User: The target is the response regulator UvrY: MKKSIVIVDDHILIAKALEGIIGNFNEFEVIYVCENGKDLIQKFEEGNAIPDIILLDISMPIMDGFETAVWLTKNHPGIKIMALSMQGDDNSVIKMIKSGAKGYLLKNTHPRDLETALTRLNSDGFFYPDWASKIIFTNLNKETESEIVVKISDREKEFLKYTVTELSYKEIADRMCCSPRTVESYRDQLCEKLDLKTRVGLAVFAIKNGFAN

The starting design is a 92-residue minibinder: SGSKARMIEQAYVFMAEEGKALGPDAAKKAARVERKTRKIIKDAAEKGKTDEELALDLAALVEEVKADPTVLTEERKILFVTVNHIIIIVLQ

Folding the sequences together gives this model.
């Protein structure tokens, strides 16, 4: 029986071309296409079949590929995610792996290589081309060192939870049972550690990195 | 760009080689599809078409290949897949 694929890509002509290419693979079939992560979630809620594999574009409006991968990993951990990108920069590769992707390809990958990649993703549970594997291996050690160097304290984590609210720093201080000066110190330390300049920047960081809702 | 043109040329080489391997009739069909593809790309450049307009013209060629009753299953795979791959290259 063929393994089912859903394509999530806001470029309709690319998605149709990928569907055409994959339609000639004996072991795979595209069952439907989604325009972004929100469209994917809606189709799941409407009772459409849950695929074995998702081909997931990174840059999409409304709900991008990183957000979509995180949601899928939490809600449907059995789905294998193959990320698709227009180019393979280090940060996008690492972030997609951290978001739960098990494979990574360029959108213009030759059809023979796409078929091989899907076969390996299905059989082995992952697939990375050599250039992506090099990025991953190089950055595993850097990621560990970065985590050691950039430590966010338990108190700083608590502050980040409040950054997304309408609370003033004085009100945050009251909630955290500390002085407003101490809250400002948490803000300043986090901004320096994270190379951010504003509370809005911290709030965005907090949401994107799971420190706040 | 030079990178897109090189990738498209590699797709033509693939289609021609696979067509020859299937026989002289398949080679002729591959050559015909290549000529049509080159004409579509050339006309798009001369008329100042967007990448999306070019991709739609190439998608029409895909439909023509699918509708051709003389195209065998293996020929369809080569021709259809190649033109779809060119669409992806164009839109990148």
């Amino acid at each position: 029986m063929k393994k089912s694929i859903v394509i999530v890509d806001d470029h309709i002509l690319i998605a149709k071309a990928l569907e055409g290419i994959i339609g000639n693979f004996n072991e795979f079939e595209v069952i439907y296409v989604c325009e972004n992560g929100k469209d994917l979630i809606q189709k799941f809620e409407e009772g459409n079949a849950i695929p074995d594999i998702i081909l997931l574009d990174i840059s999409m409006p409304i709900m991008d590929g990183f957000e979509t991968a995180v949601w899928l990993t939490k809600n449907h951990p059995g789905i294998k995610i193959m990320a698709l990108s227009m180019q393979g920069d280090d940060n996008s590769v690492i972030k997609m792996i951290k978001s739960g992707a098990k494979g990574y390809l360029l959108k213009n990958t030759h059809p023979r290589d796409l078929e091989t990649a899907l076969t390996r993703l299905n059989s082995d549970g992952f697939f990375y081309p050599d250039w992506a594997s090099k990025i991953i291996f190089t950055n595993l050690n850097k990621e560990t060192e970065s985590e050691i160097v950039v430590k966010i304290s338990d108190r700083e984590k608590e502050f980040l939870k409040y950054t997304v609210t309408e609370l003033s720093y004085k009100e945050i201080a009251d909630r955290m049972c500390c002085s407003p000066r101490t809250v400002e110190s948490y803000r300043d330390q986090l901004c320096e550690k994270l190379d951010l300049k504003t509370r809005v920047g911290l709030a965005v960081f907090a949401i994107k990195n799971g420190f706040a809702n | 760009s030079g990178s897109k043109a090189r990738m498209i040329e590699q797709a033509y080489v693939f289609m021609a080689e696979e067509g020859k391997a299937l026989g002289p009739d398949a080679a002729k069909k591959a050559a015909r599809v290549e000529r049509k593809t080159r004409k579509i790309i050339k006309d798009a450049a001369e008329k100042g078409k967007t990448d999306e307009e070019l991709a739609l013209d190439l998608a029409a060629l895909v439909e023509e290949v699918k509708a051709d009753p003389t195209v065998l299953t293996e020929e369809r795979k080569i021709l259809f897949v190649t033109v779809n791959h060119i669409i992806i290259i164009v839109l990148q």

Where do they meet?

Expert: The binder lays helix 4 across the target's helical residues L13, I14, A17, L18, I21 and N24, and against the neighboring stretch from K107 to P111. Binder helices 1 and 3 add peripheral contacts. All structures here are computed, so every effect on binding is a prediction rather than a measurement.

User: What does L to H at position 91 do?

Expert: The binder's L91, on helix 4, rests against target L13 and I14. The variant ranks far worse than the start, which remains the working design. No reliable bound arrangement emerges, probably because a polar ring is a poor partner for those aliphatic side chains.

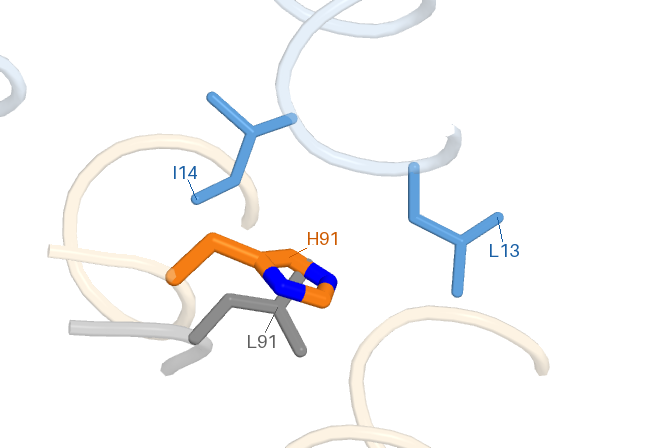
L to H at position 91 is overlaid on the earlier pose, with the old side chain gray, the new one orange, and target L13 and I14 blue. Here and below, any dashes link polar atoms that lie close in one sampled model; the discussion ignores those that don't recur across predictions.

User: And I to Y at position 89?

Expert: I89, also on binder helix 4, only grazes target N108. The mutation is predicted to be very damaging and is dropped. The binder's placement becomes uncertain, which so slight a contact does not explain; tyrosine's bulk may disturb the packing around the helix.

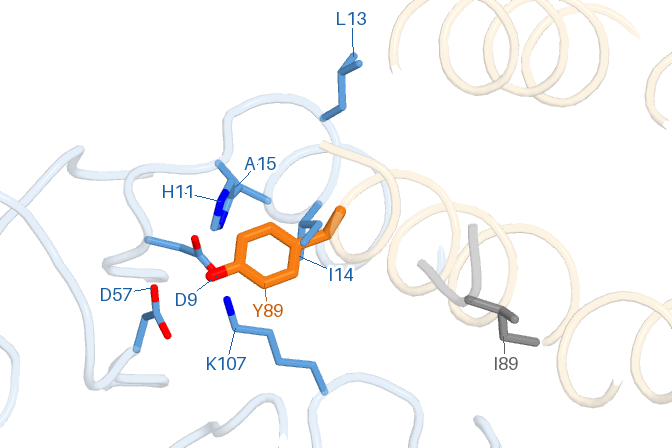
I to Y at position 89 is superimposed on the earlier pose, near target residues including H11, I14 and K107.

User: What about L to A at position 22?

Expert: L22 sits on binder helix 1 and has no lasting contact with the target. Alanine underperforms badly in silico, so leucine stays. The complex cannot be modeled with confidence, perhaps because the larger side chain supports the binder's own fold.

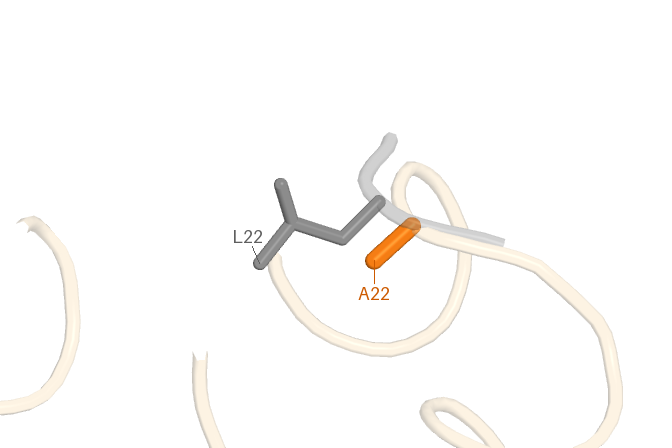
L to A at position 22 is laid onto the earlier pose, with no target residue close enough to draw.

User: How does H to V at position 85 fare?

Expert: From helix 4, the binder's H85 hydrogen-bonds to the backbone of target N108 and T109 and leans on H110 and P111. Valine is predicted to weaken binding greatly and is not kept. It yields no dependable pose, plausibly because its short side chain can neither reach that backbone nor hydrogen-bond to it.

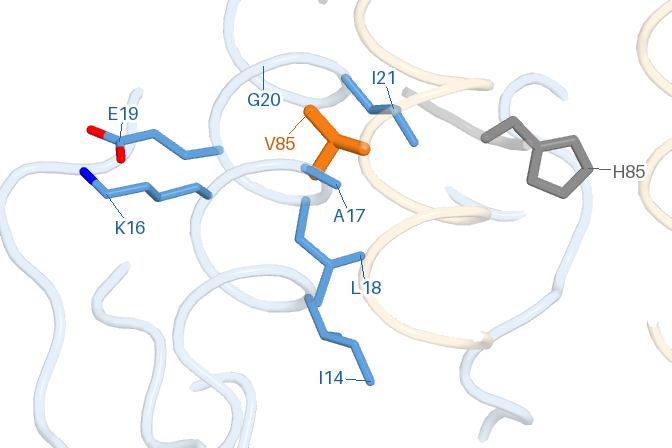
H to V at position 85 is overlaid on the earlier pose, with target residues including A17, L18 and I21.

User: What happens with V to N at position 81?

Expert: The binder's V81, on helix 4, touches target I21, N24 and P111. Asparagine is predicted to strengthen binding greatly, and this variant becomes the working design. N81 keeps those neighbors and adds a hydrogen bond to N24, suggesting that a small amide suits this partly polar spot. Elsewhere, binder M7 now meets target N108, and binder E18 forms a salt bridge with target R112, both of which may contribute.

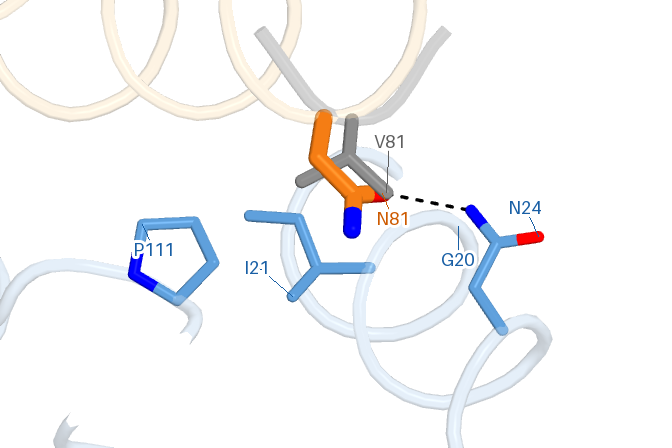
V to N at position 81 is shown with target G20, I21, N24 and P111.

User: And N to H at position 81?

Expert: This replaces the amide that bonds to target N24 and nestles against I21 and P111. The variant ranks far worse than the working design, so N81 stays. No trustworthy pose is found. Histidine can also form hydrogen bonds, so the likely trouble is the size or geometry of its ring.

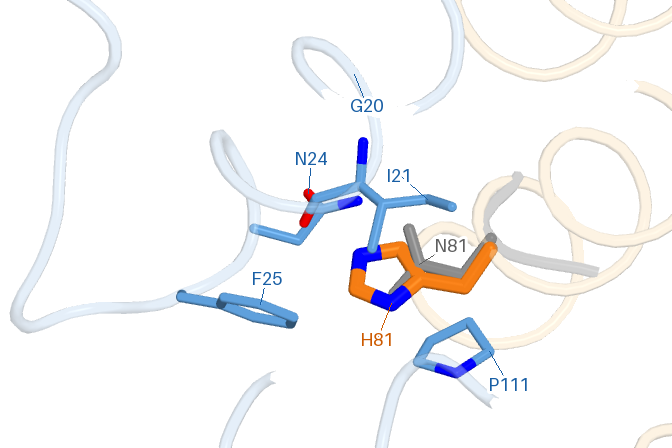
N to H at position 81 is superimposed on the earlier pose, beside target G20, I21, N24, F25 and P111.

User: What does S to R at position 3 do?

Expert: S3, early in binder helix 1, makes no persistent target contact. The mutation is predicted to be highly advantageous and joins N81 in the working design. Arginine makes no persistent contact either, so the interface does not explain the gain. An effect on helix stability or overall charge is possible.

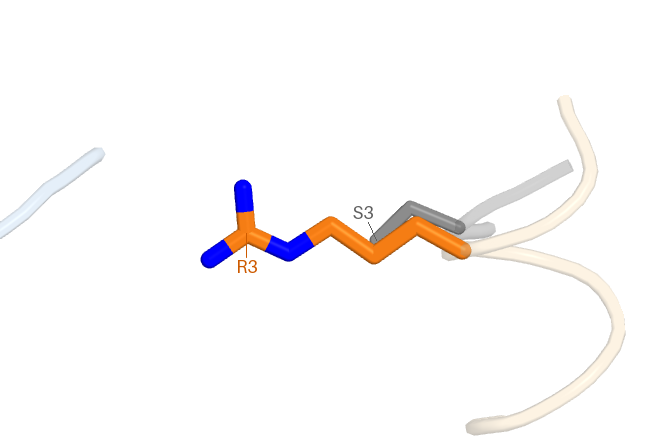
S to R at position 3 is shown, with no target residue near enough to draw.

User: How about M to F at position 7?

Expert: M7, on binder helix 1, lies against target N108. Phenylalanine is predicted to be tolerated but brings no gain, so methionine remains. The ring only brushes N108, and binder I88 loses its contact with that residue, which suggests that these particular contacts matter little.

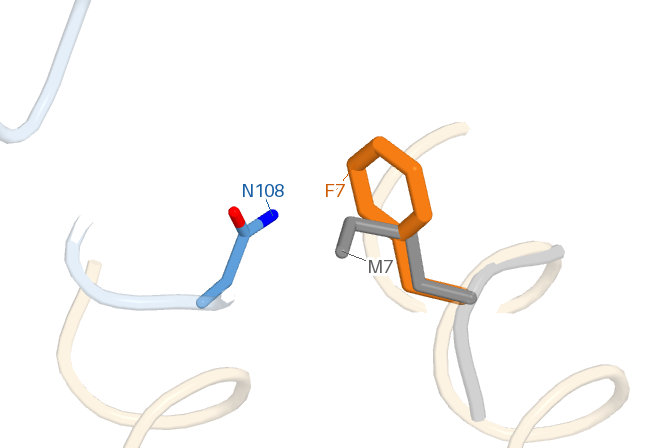
M to F at position 7 appears beside target N108.

User: What comes of F to T at position 80?

Expert: In the working design, F80 on helix 4 lies over target G20. Threonine outperforms it in silico and is carried forward. T80 hydrogen-bonds to target N24, while binder K77 gains a hydrogen bond to target N26 and loses a salt bridge with target E115. A small hydroxyl side chain probably suits this asparagine-rich edge better than a large nonpolar ring, though the change at K77 may also count.

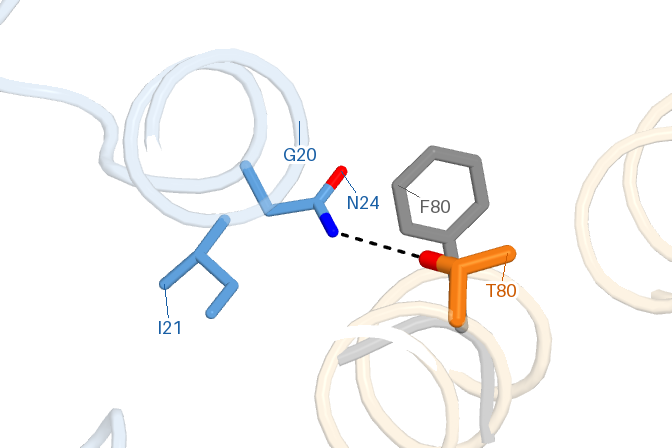
F to T at position 80 is shown with target G20, I21 and N24.

User: And M to L at position 7?

Expert: The binder's M7 still rests on target N108. The variant ranks about the same, leaving the working design unchanged. Leucine scarcely reaches N108, again implying that close packing there is dispensable.

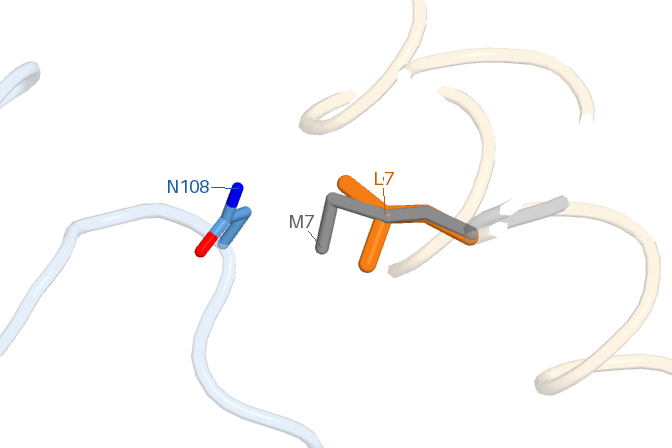
M to L at position 7 is drawn next to target N108.

User: What about F to D at position 14?

Expert: F14, on binder helix 1, sits against target H110. Aspartate is predicted to be harmless, though no better, and is not adopted. It still touches H110 and adds a hydrogen bond to it, which may offset the loss of the aromatic ring.

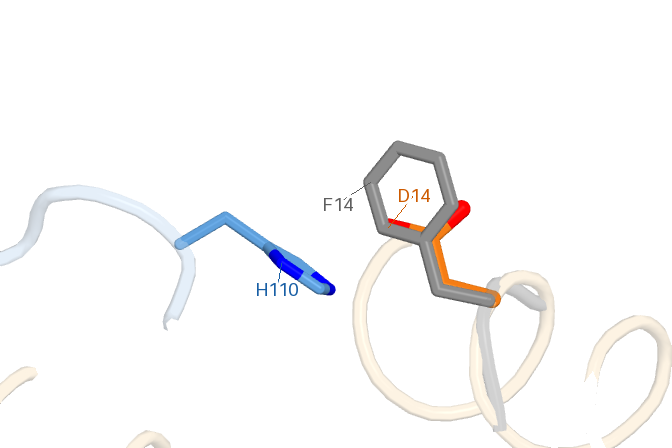
F to D at position 14 is shown with target H110.

User: And F to N at position 14?

Expert: The same binder ring, lying against target H110, gives way to a neutral amide. The ranking hardly moves, and F14 stays. Asparagine also contacts and hydrogen-bonds to H110, so this position apparently requires neither a ring nor a negative charge.

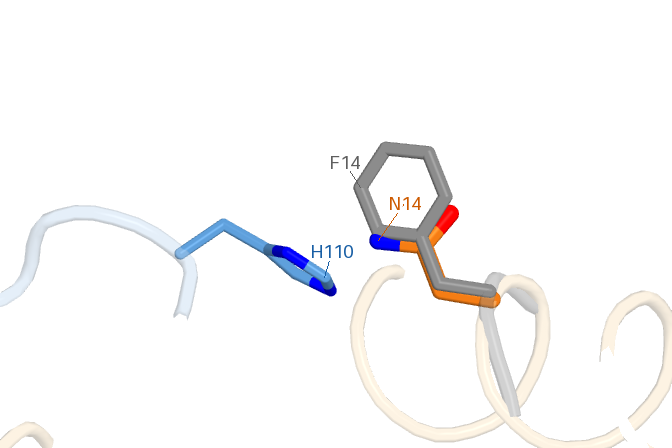
F to N at position 14 appears beside target H110.

User: What does Q to K at position 10 do?

Expert: Q10, on binder helix 1, has no stable partner on the target. Lysine is predicted to be neutral, and the working design keeps glutamine. The new side chain finds no partner either, which probably explains why the added charge matters so little.

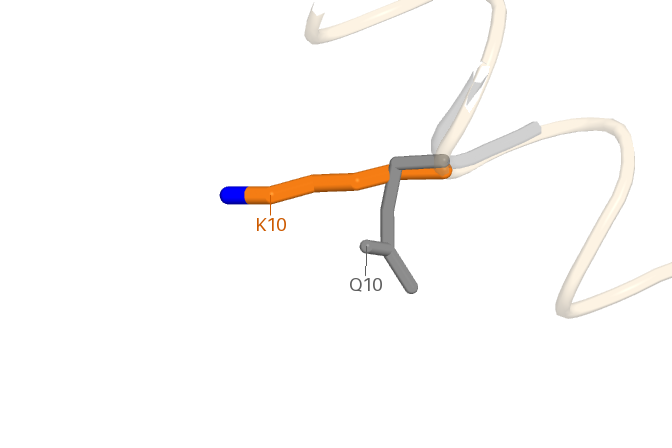
Q to K at position 10 is shown, with no target residue within drawing range.

User: How does M to Q at position 7 fare?

Expert: A polar side chain takes the place of the binder methionine that touches target N108. The variant performs about equally in silico and is set aside. Glutamine hydrogen-bonds to N108, but at the rim of the interface such a bond may merely replace one to water.

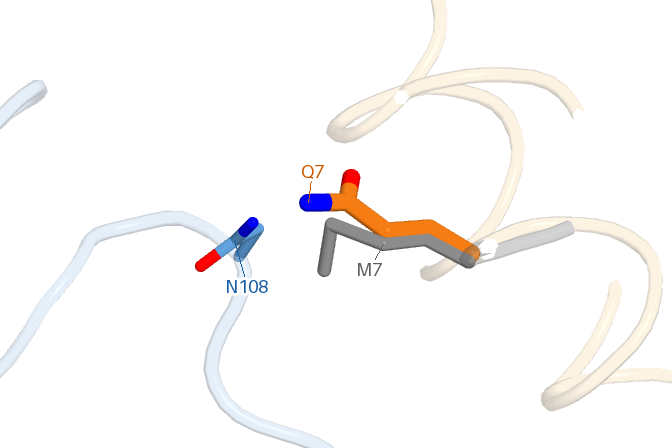
M to Q at position 7 is drawn with target N108.

User: What about K to Y at position 77?

Expert: K77, on binder helix 4, leans on target N24 and hydrogen-bonds to N26. Tyrosine is predicted to be tolerated without benefit, so lysine is retained. The ring keeps the N24 contact but loses the bond to N26, suggesting that this bond is not essential.

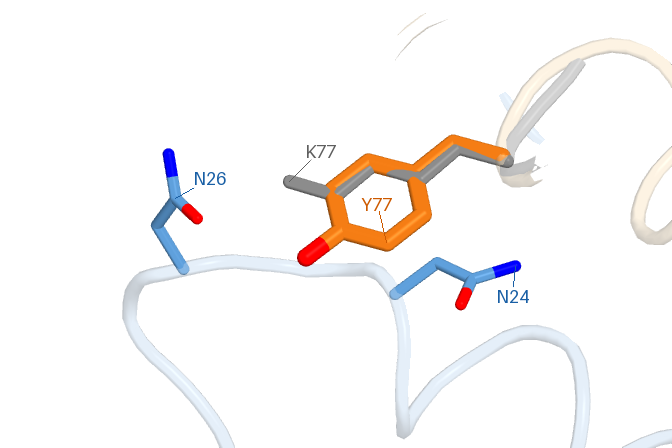
K to Y at position 77 is shown with target N24 and N26.

User: And H to Y at position 85?

Expert: In the working design, H85 hydrogen-bonds to the backbone of target N108 and lies along T109, H110 and P111. Tyrosine ranks about level, and histidine stays. Y85 preserves the backbone bond and those contacts and also presses against N108, which binder I88 no longer touches. Given the result with valine, this position seems to need a ring that can reach the loop and hydrogen-bond to it.

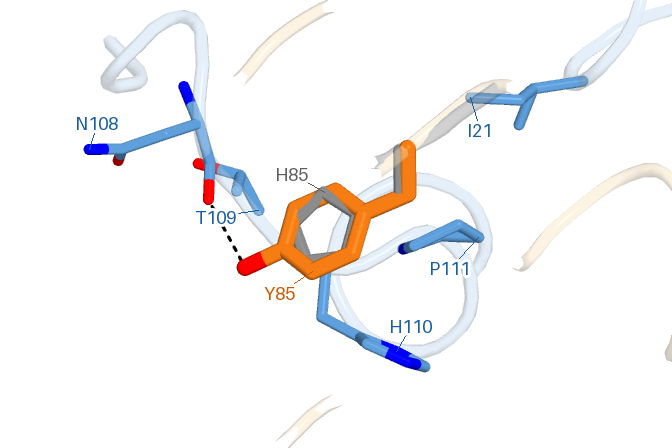
H to Y at position 85 appears with target I21, N108, T109, H110 and P111.

User: Which design ranks best overall?

Expert: The best design combines V to N at position 81, S to R at position 3 and F to T at position 80. It ranks far better than the start, and its interface is predicted with confidence.

Its sequence is: SGRKARMIEQAYVFMAEEGKALGPDAAKKAARVERKTRKIIKDAAEKGKTDEELALDLAALVEEVKADPTVLTEERKILTNTVNHIIIIVLQ

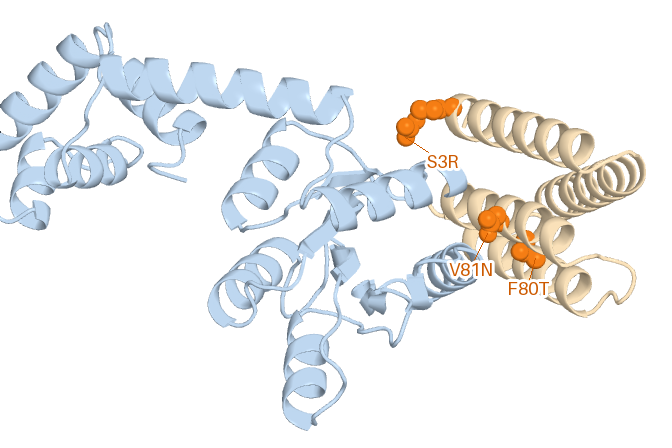
The whole complex shows the target in pale blue and the binder in pale orange, with the side chains that differ from the start as orange spheres.

User: What does this target want from a binder?

Expert: The predictions favor an interface carried by binder helix 4, with nonpolar side chains toward one end and polar ones toward the other. Leucine at binder position 91 suits target L13 and I14. Nearby, binder I87 and I88 cover target A17, with I88 also reaching L18, although neither is varied. Facing target N24, the models prefer compact hydrogen-bonding residues, threonine at 80 and asparagine at 81. At 85 they favor histidine or tyrosine, bonded to the backbone of target N108.

Binder positions 7, 10, 14 and 77 accept the substitutions tried, and new hydrogen bonds from 7 or 14 bring no predicted gain. Arginine at 3, leucine at 22 and isoleucine at 89 are favored despite little or no target contact, so such positions cannot be assumed free to change. The predictions argue against histidine at 81 or 91, valine at 85, tyrosine at 89 and alanine at 22.